# Mutating a minibinder against an HTH-type transcriptional regulator

The target is a helix-turn-helix (HTH) type transcriptional regulator from Bacteroidota, and the binder is a helical miniprotein of 82 residues.

Target sequence: MFSKSCEYGLRAAIFIAQQSLLENKSGVKMVAEKIGSPEAFTGKILKDLSKERIIKSVKGPYGGFYIEKEAMKKTTLLDIVRAIDGDKIYKGCALGLEKCSEKKPCPLHNQFVEVREHIRKMLRENTLLSMTDKQTLFFLKI

Starting binder sequence: GRDFDDDDDDDLDDIFAFMAAVYEEVREIRRRRGDNEESRRAIREILDLGYEFGVDWWAEDNEELRRLFERRFAAMRREFLA

Predicted starting complex, target first:
């Protein structure tokens, strides 16, 4: 469903949000360890999230990545997916066909368009803050 | 070092930094764990994912960058998995 980098990005943002509510900043190594992603990939993912202003960073020995609580209320899961995967969530063929298009749609094209719209709606309706409750963190194992 | 005011080179700087980070991570695995089936499997997974991420992130519509990723990751596979 989501790319591997997008899975890592969602987990990283939720982890950083939870840490920020505890007034902790998170470095690349800690985030990588917690989400189970190689450090090299985590670094790029955090850079992308920062470029899109989903997370902030502070330099220095007490620095790291964090998210302000007001930003957590406004940032949707869709914003995170866009920051990592761009427009890919709106495109593509469920059968993996590179040439599935409006001119020659695969047999399931329109049904998958509807599925993708439901997924997009779900992502838009959930905020980073809504993902930091105790039960959600338990299910995400972070 | 590099000039941060040159916007045209920002992606290339990011790409090479990413490739260097991937290289260092697989090199550290080899250094710490030696050359065996388990370390080769871990290295292979990182190189395969790194190639996929790099192409997805930077080279989707850029044939020149796609070839750069192909060459660099092939070289890393030859170094660590040959």
């Amino acid at each position: 469903m989501f790319s591997k980098s997008c899975e890592y990005g969602l987990r990283a943002a939720i982890f950083i949000a939870q840490q920020s509510l505890l007034e902790n900043k998170s470095g690349v190594k800690m985030v990588a360890e917690k989400i189970g992603s190689p450090e090299a990939f985590t670094g790029k993912i955090l850079k992308d999230l920062s470029k899109e202003r989903i997370i902030k960073s502070v330099k220095g020995p007490y620095g790291g990545f964090y998210i302000e609580k007001e930003a957590m209320k406004k940032t949707t899961l869709l914003d995170i997916v866009r920051a990592i995967d761009g427009d890919k969530i709106y495109k593509g063929c469920a059968l993996g066909l590179e040439k599935c298009s409006e001119k020659k749609p695969c047999p399931l094209h329109n049904q998958f368009v509807e599925v993708r719209e439901h997924i997009r709606k779900m992502l838009r309706e959930n905020t980073l803050l809504s993902m930091t409750d105790k039960q959600t963190l338990f299910f995400l194992k972070i | 070092g590099r000039d941060f005011d040159d916007d045209d080179d920002d992606d290339l700087d990011d790409i090479f930094a990413f490739m260097a980070a991937v290289y260092e991570e697989v090199r550290e695995i080899r250094r710490r764990r030696g050359d065996n089936e388990e370390s080769r499997r871990a290295i292979r997974e990182i190189l395969d994912l790194g190639y996929e991420f790099g192409v997805d992130w930077w080279a989707e519509d850029n044939e020149e960058l796609r070839r750069l990723f192909e060459r660099r990751f092939a070289a890393m596979r030859r170094e660590f998995l040959a």

The site is mostly helical. Target P38, A40, F41 and Y8 offer nonpolar surface, alongside the polar K4, S5, E39, K44 and K47, and binder helices 1 and 2 lie against them. All structures, gains, losses and neutral effects described here are computed, not measured. Each step mutates the baseline, the best design so far, and mutations always refer to the binder.

## Step 1: D14->Y and L49->Y

Binder D14, in helix 1, forms a salt bridge with target K47, while L49, in helix 2, rests against target F41. Following these mutations, the target is predicted to be bound far worse than by the baseline. The variant cannot be placed reliably. Lost charge pairing or crowding by tyrosine could be responsible, and both mutations are dropped.

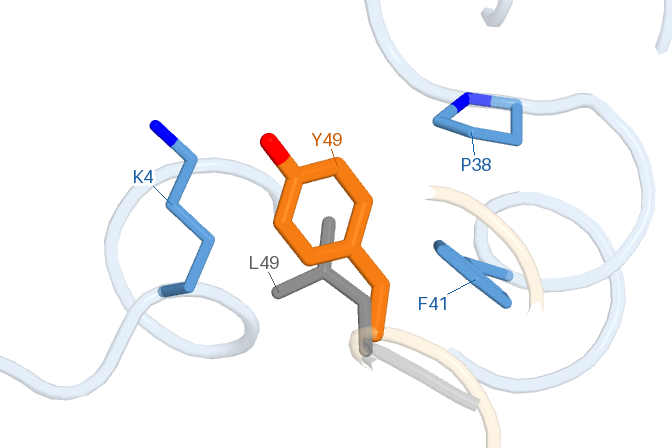
L49->Y is overlaid on the earlier pose near target K4, P38 and F41, with the old side chain gray, the new one orange and target residues blue. Only one of the repeated predictions is pictured each time, with dashes for its possible hydrogen bonds; a bond that most other predictions lack is treated as absent in the text.

## Step 2: E60->R

Binder E60, in a loop, grazes target K88. The E60->R mutation largely spares predicted affinity and is not kept. It brings a positive charge near that lysine, apparently at little cost in so peripheral a position.

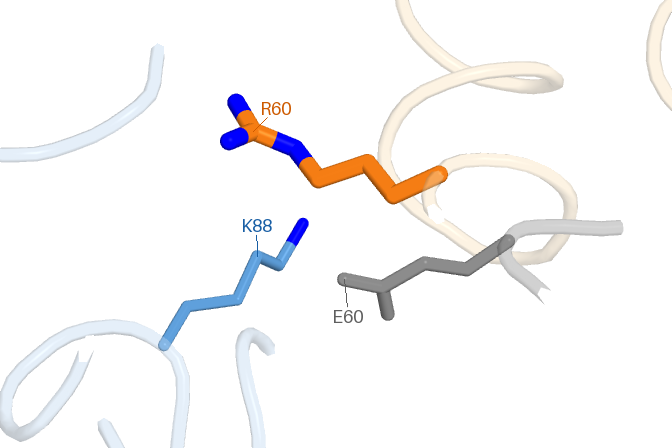
E60->R is shown beside target K88.

## Step 3: D56->E and E64->R

Binder D56, in helix 2, just reaches target K88, and E64, in helix 3, has no lasting contact. When both mutations are introduced, modelled binding holds steady, so the baseline stands. E56 gains a salt bridge and a backbone hydrogen bond with target K88 but approaches the acidic target D85, effects that may cancel.

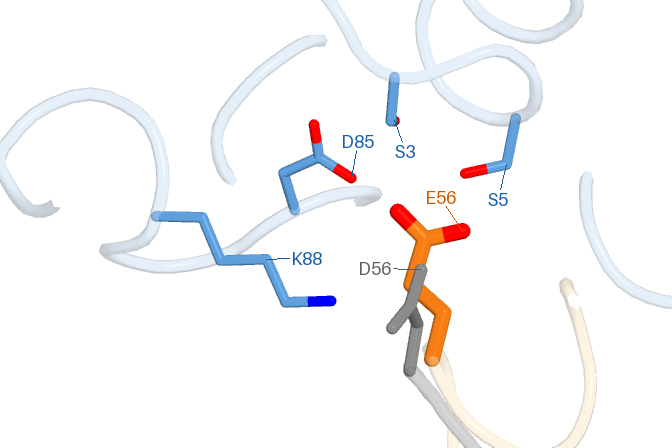
D56->E is shown with target S3, S5, D85 and K88.

## Step 4: F53->L

Binder F53, in helix 2, lies against target K4, S5, Y8 and F41. Of the baseline and the F53->L variant, the better predicted binder is the variant, which becomes the baseline. L53 retains target S5 and F41, while binder L49 gains target K4 and binder W57 gains target F41. Removing the bulky ring may let the neighbouring side chains settle closer.

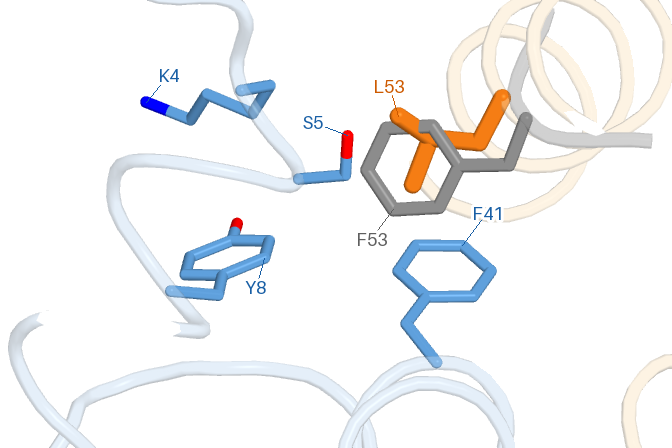
F53->L is shown among target K4, S5, Y8 and F41.

## Step 5: I46->T and L53->F

In helix 2, binder I46 contacts target P38, and L53 contacts target S5 and F41. Following these mutations, the target is expected to be bound far worse, and neither is kept. No dependable pose emerges. Since the starting design forms an interface with F53, suspicion also falls on threonine, a smaller and more polar partner for proline than isoleucine.

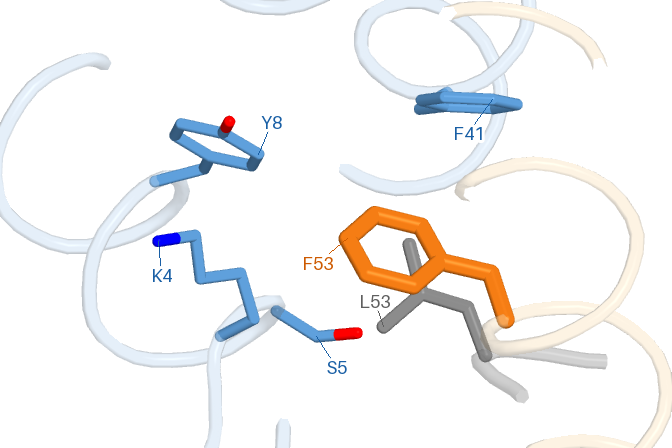
L53->F is shown with target K4, S5, Y8 and F41.

## Step 6: E25->D, I46->S, L49->V and G50->V

Binder E25, in helix 1, hydrogen-bonds to the backbone of target E39 and A40. I46 meets target P38, L49 meets target K4, Y8 and F41, and G50 skims that phenylalanine. The mutations severely compromise predicted affinity and are discarded. The bound arrangement is uncertain, but the shortened side chains may fall short of their partners, and V50 may crowd the interface.

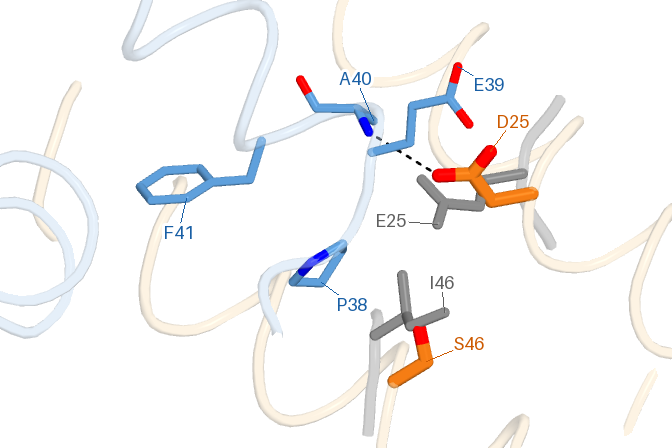
E25->D and I46->S are shown with target P38, E39, A40 and F41.

## Step 7: F18->M and L49->Q

Binder F18, in helix 1, and L49 both press against target F41, with L49 also reaching target K4 and Y8. When these mutations are introduced, computed binding declines sharply, and the baseline stays. No reliable complex is obtained. Giving up an aromatic ring and adding a polar amide plausibly weakens the nonpolar cover over target F41.

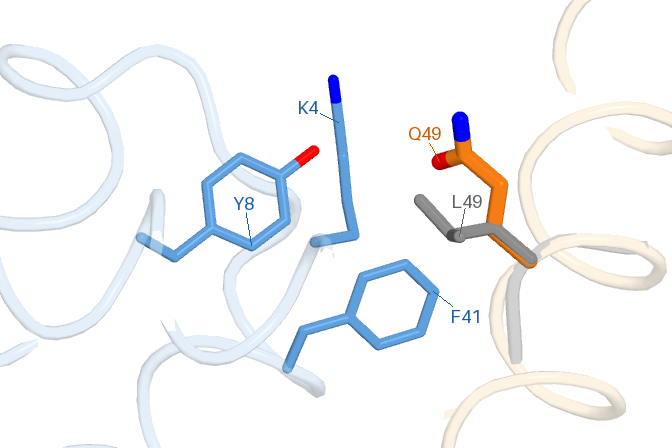
L49->Q is overlaid on the earlier pose near target K4, Y8 and F41.

## Step 8: I46->Y and D56->Y

Binder I46 sits against target P38, and D56 brushes target K88. Of the two designs, the better predicted binder is by far the baseline, which is retained. The variant has no settled placement. Either tyrosine may be too large for its position, though their effects cannot be separated.

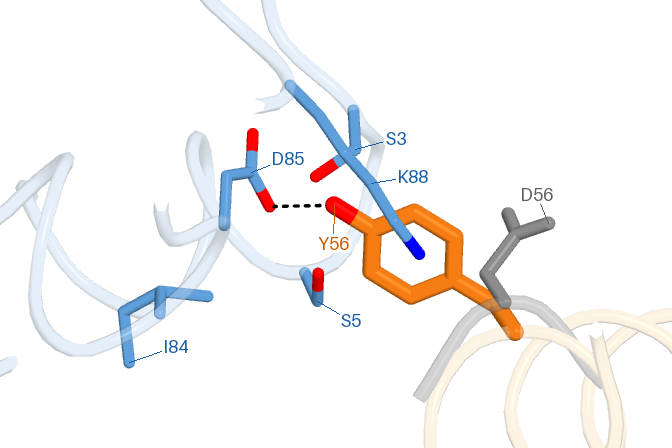
D56->Y is shown with target S3, S5, I84, D85 and K88.

## Step 9: A17->E, E45->R, D56->E and W57->M

Binder A17 (helix 1) and E45 (helix 2) lack steady contacts, D56 grazes target K88, and W57 covers target S5, F41 and K44. Following these mutations, the target is predicted to be bound far better, and all four are carried forward.

E17 forms a salt bridge with target K47, and R45 hydrogen-bonds to the backbone of target G36. E56 lies against target S3 and K4, hydrogen-bonding to the backbone of K4 and S5 and to the S5 side chain. M57 retains target F41 and K44. Elsewhere, binder D14 pairs with target K44, binder F18 and V22 reach target A40, and binder L49 leaves target F41.

The added polar bonds probably help, but no single mutation can take the credit. D56->E makes different contacts in the neutral step 3, so its role may depend on neighbours such as the slimmer M57.

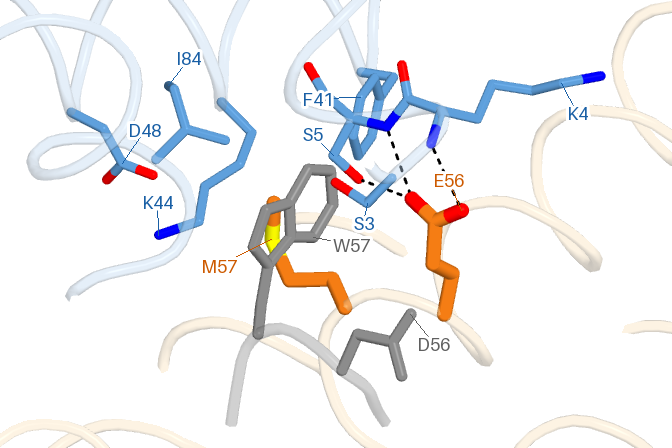
W57->M and D56->E are shown with target residues including S3, K4, S5, F41 and K44.

## Step 10: G50->S and E60->R

Binder G50 lightly touches target P38, as E60 does target K88. Together the mutations boost predicted affinity and enter the baseline. S50 still only skims target P38 and R60 grazes target S3, while binder L53 gains contact with target P38. These small shifts do not clearly explain the gain. E60->R alone is neutral in step 2, but on a different baseline, so the effect of serine is not isolated.

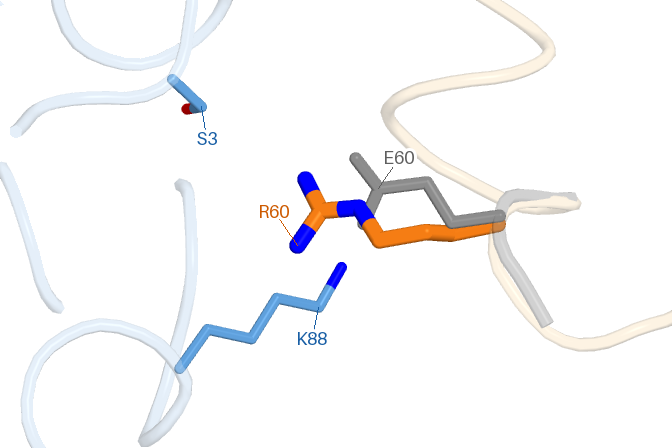
E60->R is shown with target S3 and K88.

## Step 11: E28->Q and R67->A

Neither binder E28 (helix 1) nor R67 (helix 3) engages the target consistently. When both mutations are introduced, predicted binding holds steady, and they are not adopted. The replacements also lack stable contacts, which likely explains the tolerance.

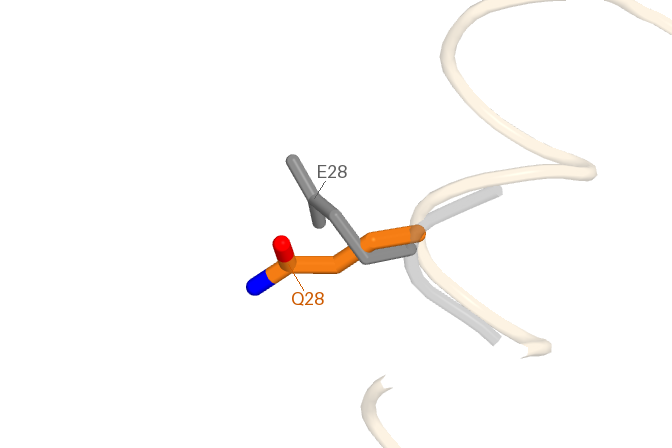
E28->Q is shown with no target residue close enough to draw.

## Step 12: E17->Y

Binder E17 forms a salt bridge with target K47. Of the baseline and the E17->Y variant, neither is the better predicted binder, and E17 stays. Y17 makes no lasting contact, so the bridge seems dispensable, perhaps because binder D14 also pairs with that lysine.

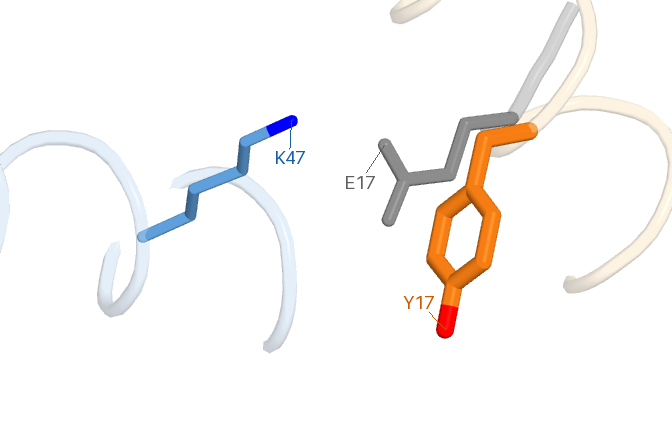
E17->Y is shown beside target K47.

## Step 13: E17->D, E25->H, L49->H and E56->R

Binder E17 pairs with target K47, and L49 now rests on target P38. E25 bonds to the target backbone at E39 and A40, as E56 does at K4 and S5. Following these mutations, the target is expected to be bound far worse, and all are dropped. No trustworthy pose results. Loss of the two backbone-binding carboxylates is a plausible cause, although the other mutations may contribute.

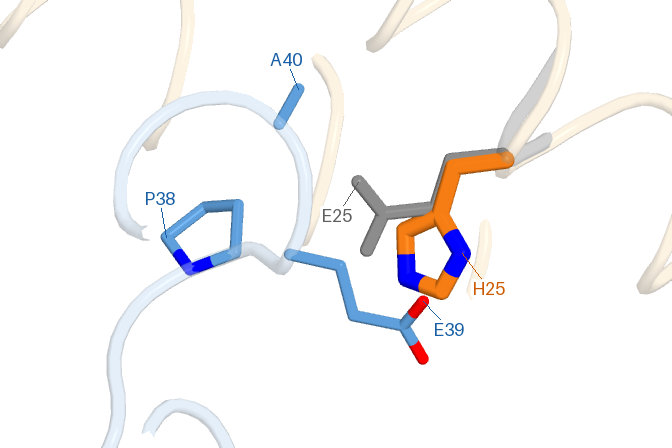
E25->H is overlaid on the earlier pose near target P38, E39 and A40.

## Step 14: L53->G

Binder L53 contacts target K4, Y8, P38 and F41. The L53->G mutation largely spares computed affinity and is not kept. G53 scarcely reaches target F41, but binder I46 picks up target P38 and binder E52 picks up target K4, which may compensate. Together with step 4, this suggests that avoiding bulk here matters more than leucine's own contacts.

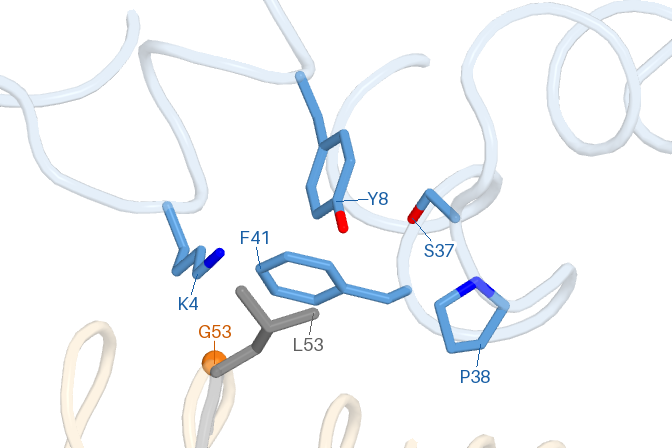
L53->G is shown among target K4, Y8, S37, P38 and F41.

## Step 15: D14->W and A21->L

In helix 1, binder D14 forms salt bridges with target K44 and K47, and A21 touches target A40. When these mutations are introduced, modelled binding declines steeply, and both are rejected. W14 leans on target K47 and L21 still meets target A40, but the D14 bridges vanish. Binder E17 also loses target K47, and binder L53 loses target P38. Lost charge pairing, displacement by larger side chains, or both could account for the decline.

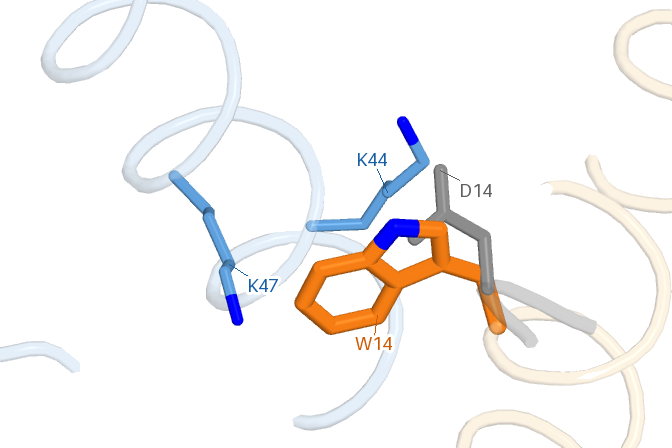
D14->W is shown with target K44 and K47.

## Step 16: E56->I and R60->L

Binder E56 hydrogen-bonds to target K4 and S5, and R60 brushes target S3. Of the two designs, the baseline is much the better predicted binder and remains in place. The variant's position is unresolved. Isoleucine's side chain cannot accept hydrogen bonds, a likely cause, though R60->L may share the blame.

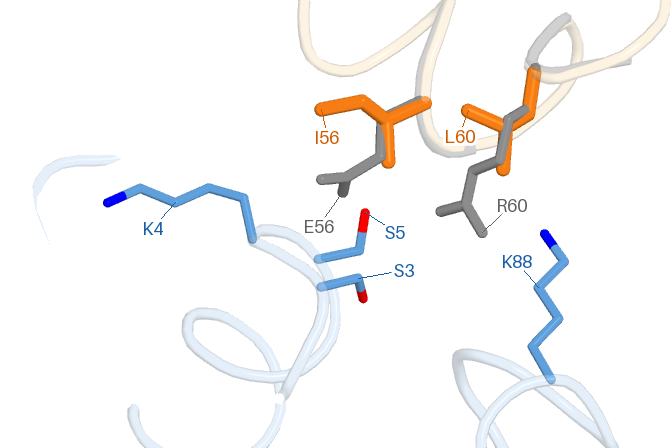
E56->I and R60->L are overlaid on the earlier pose near target S3, K4, S5 and K88.

## Step 17: E38->A

Binder E38, in helix 2, makes no persistent target contact. The E38->A mutation leaves predicted affinity about the same and is not retained. Alanine makes no steady contact either, consistent with a position outside the interface.

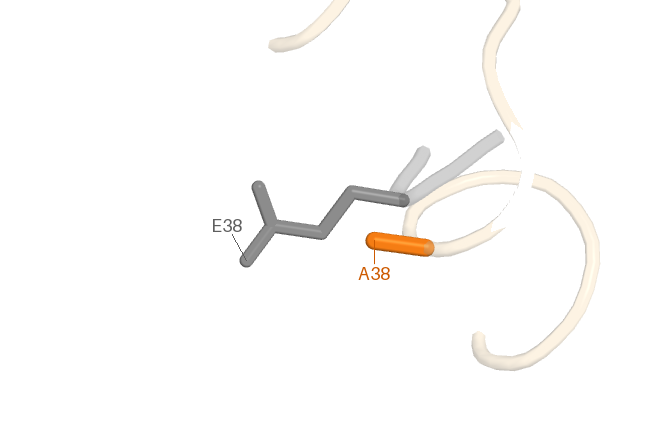
E38->A is shown with no target residue near enough to draw.

## The resulting design

The best design is the baseline set in step 10, which is predicted to bind far better than the start. It carries A17->E, E45->R, G50->S, F53->L, D56->E, W57->M and E60->R.

Final binder sequence: GRDFDDDDDDDLDDIFEFMAAVYEEVREIRRRRGDNEESRRAIRRILDLSYELGVEMWARDNEELRRLFERRFAAMRREFLA

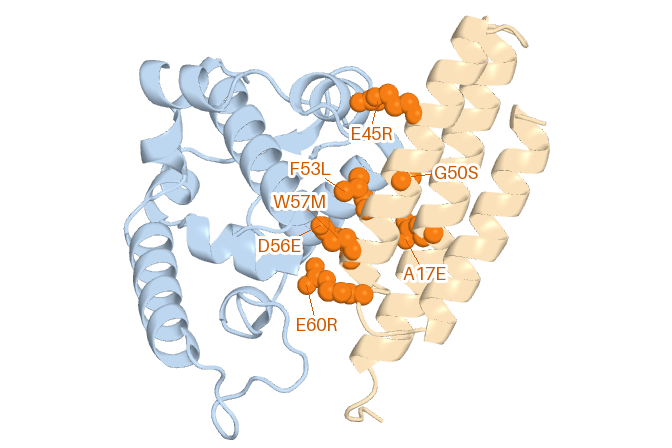
The whole final complex shows the target in pale blue, the binder in pale orange and side chains that differ from the start as orange spheres.

## What this target wants from a binder

The predictions favor a compact nonpolar centre bordered by acidic anchors. Binder F18, A21, V22, L49, L53 and M57 cover the patch formed by target P38, A40 and F41, while binder W58 lies against target K44. Glutamates at binder positions 25 and 56 meet target backbone where helices begin, places where free amide groups typically suit a carboxylate. Binder D14 pairs with target K44 and K47, and binder R45 reaches the backbone of target G36. The salt bridge from binder E17 appears optional.

Leucine is favored over phenylalanine at binder position 53, where even glycine is tolerated, and positions 28, 38, 64 and 67 seem permissive. The predictions argue against aromatics at 14, replacing the glutamates at 25 and 56, and polar or bulky substitutes for F18, A21, I46 and L49. These last cautions rest on combined mutations, so the share of each position remains uncertain.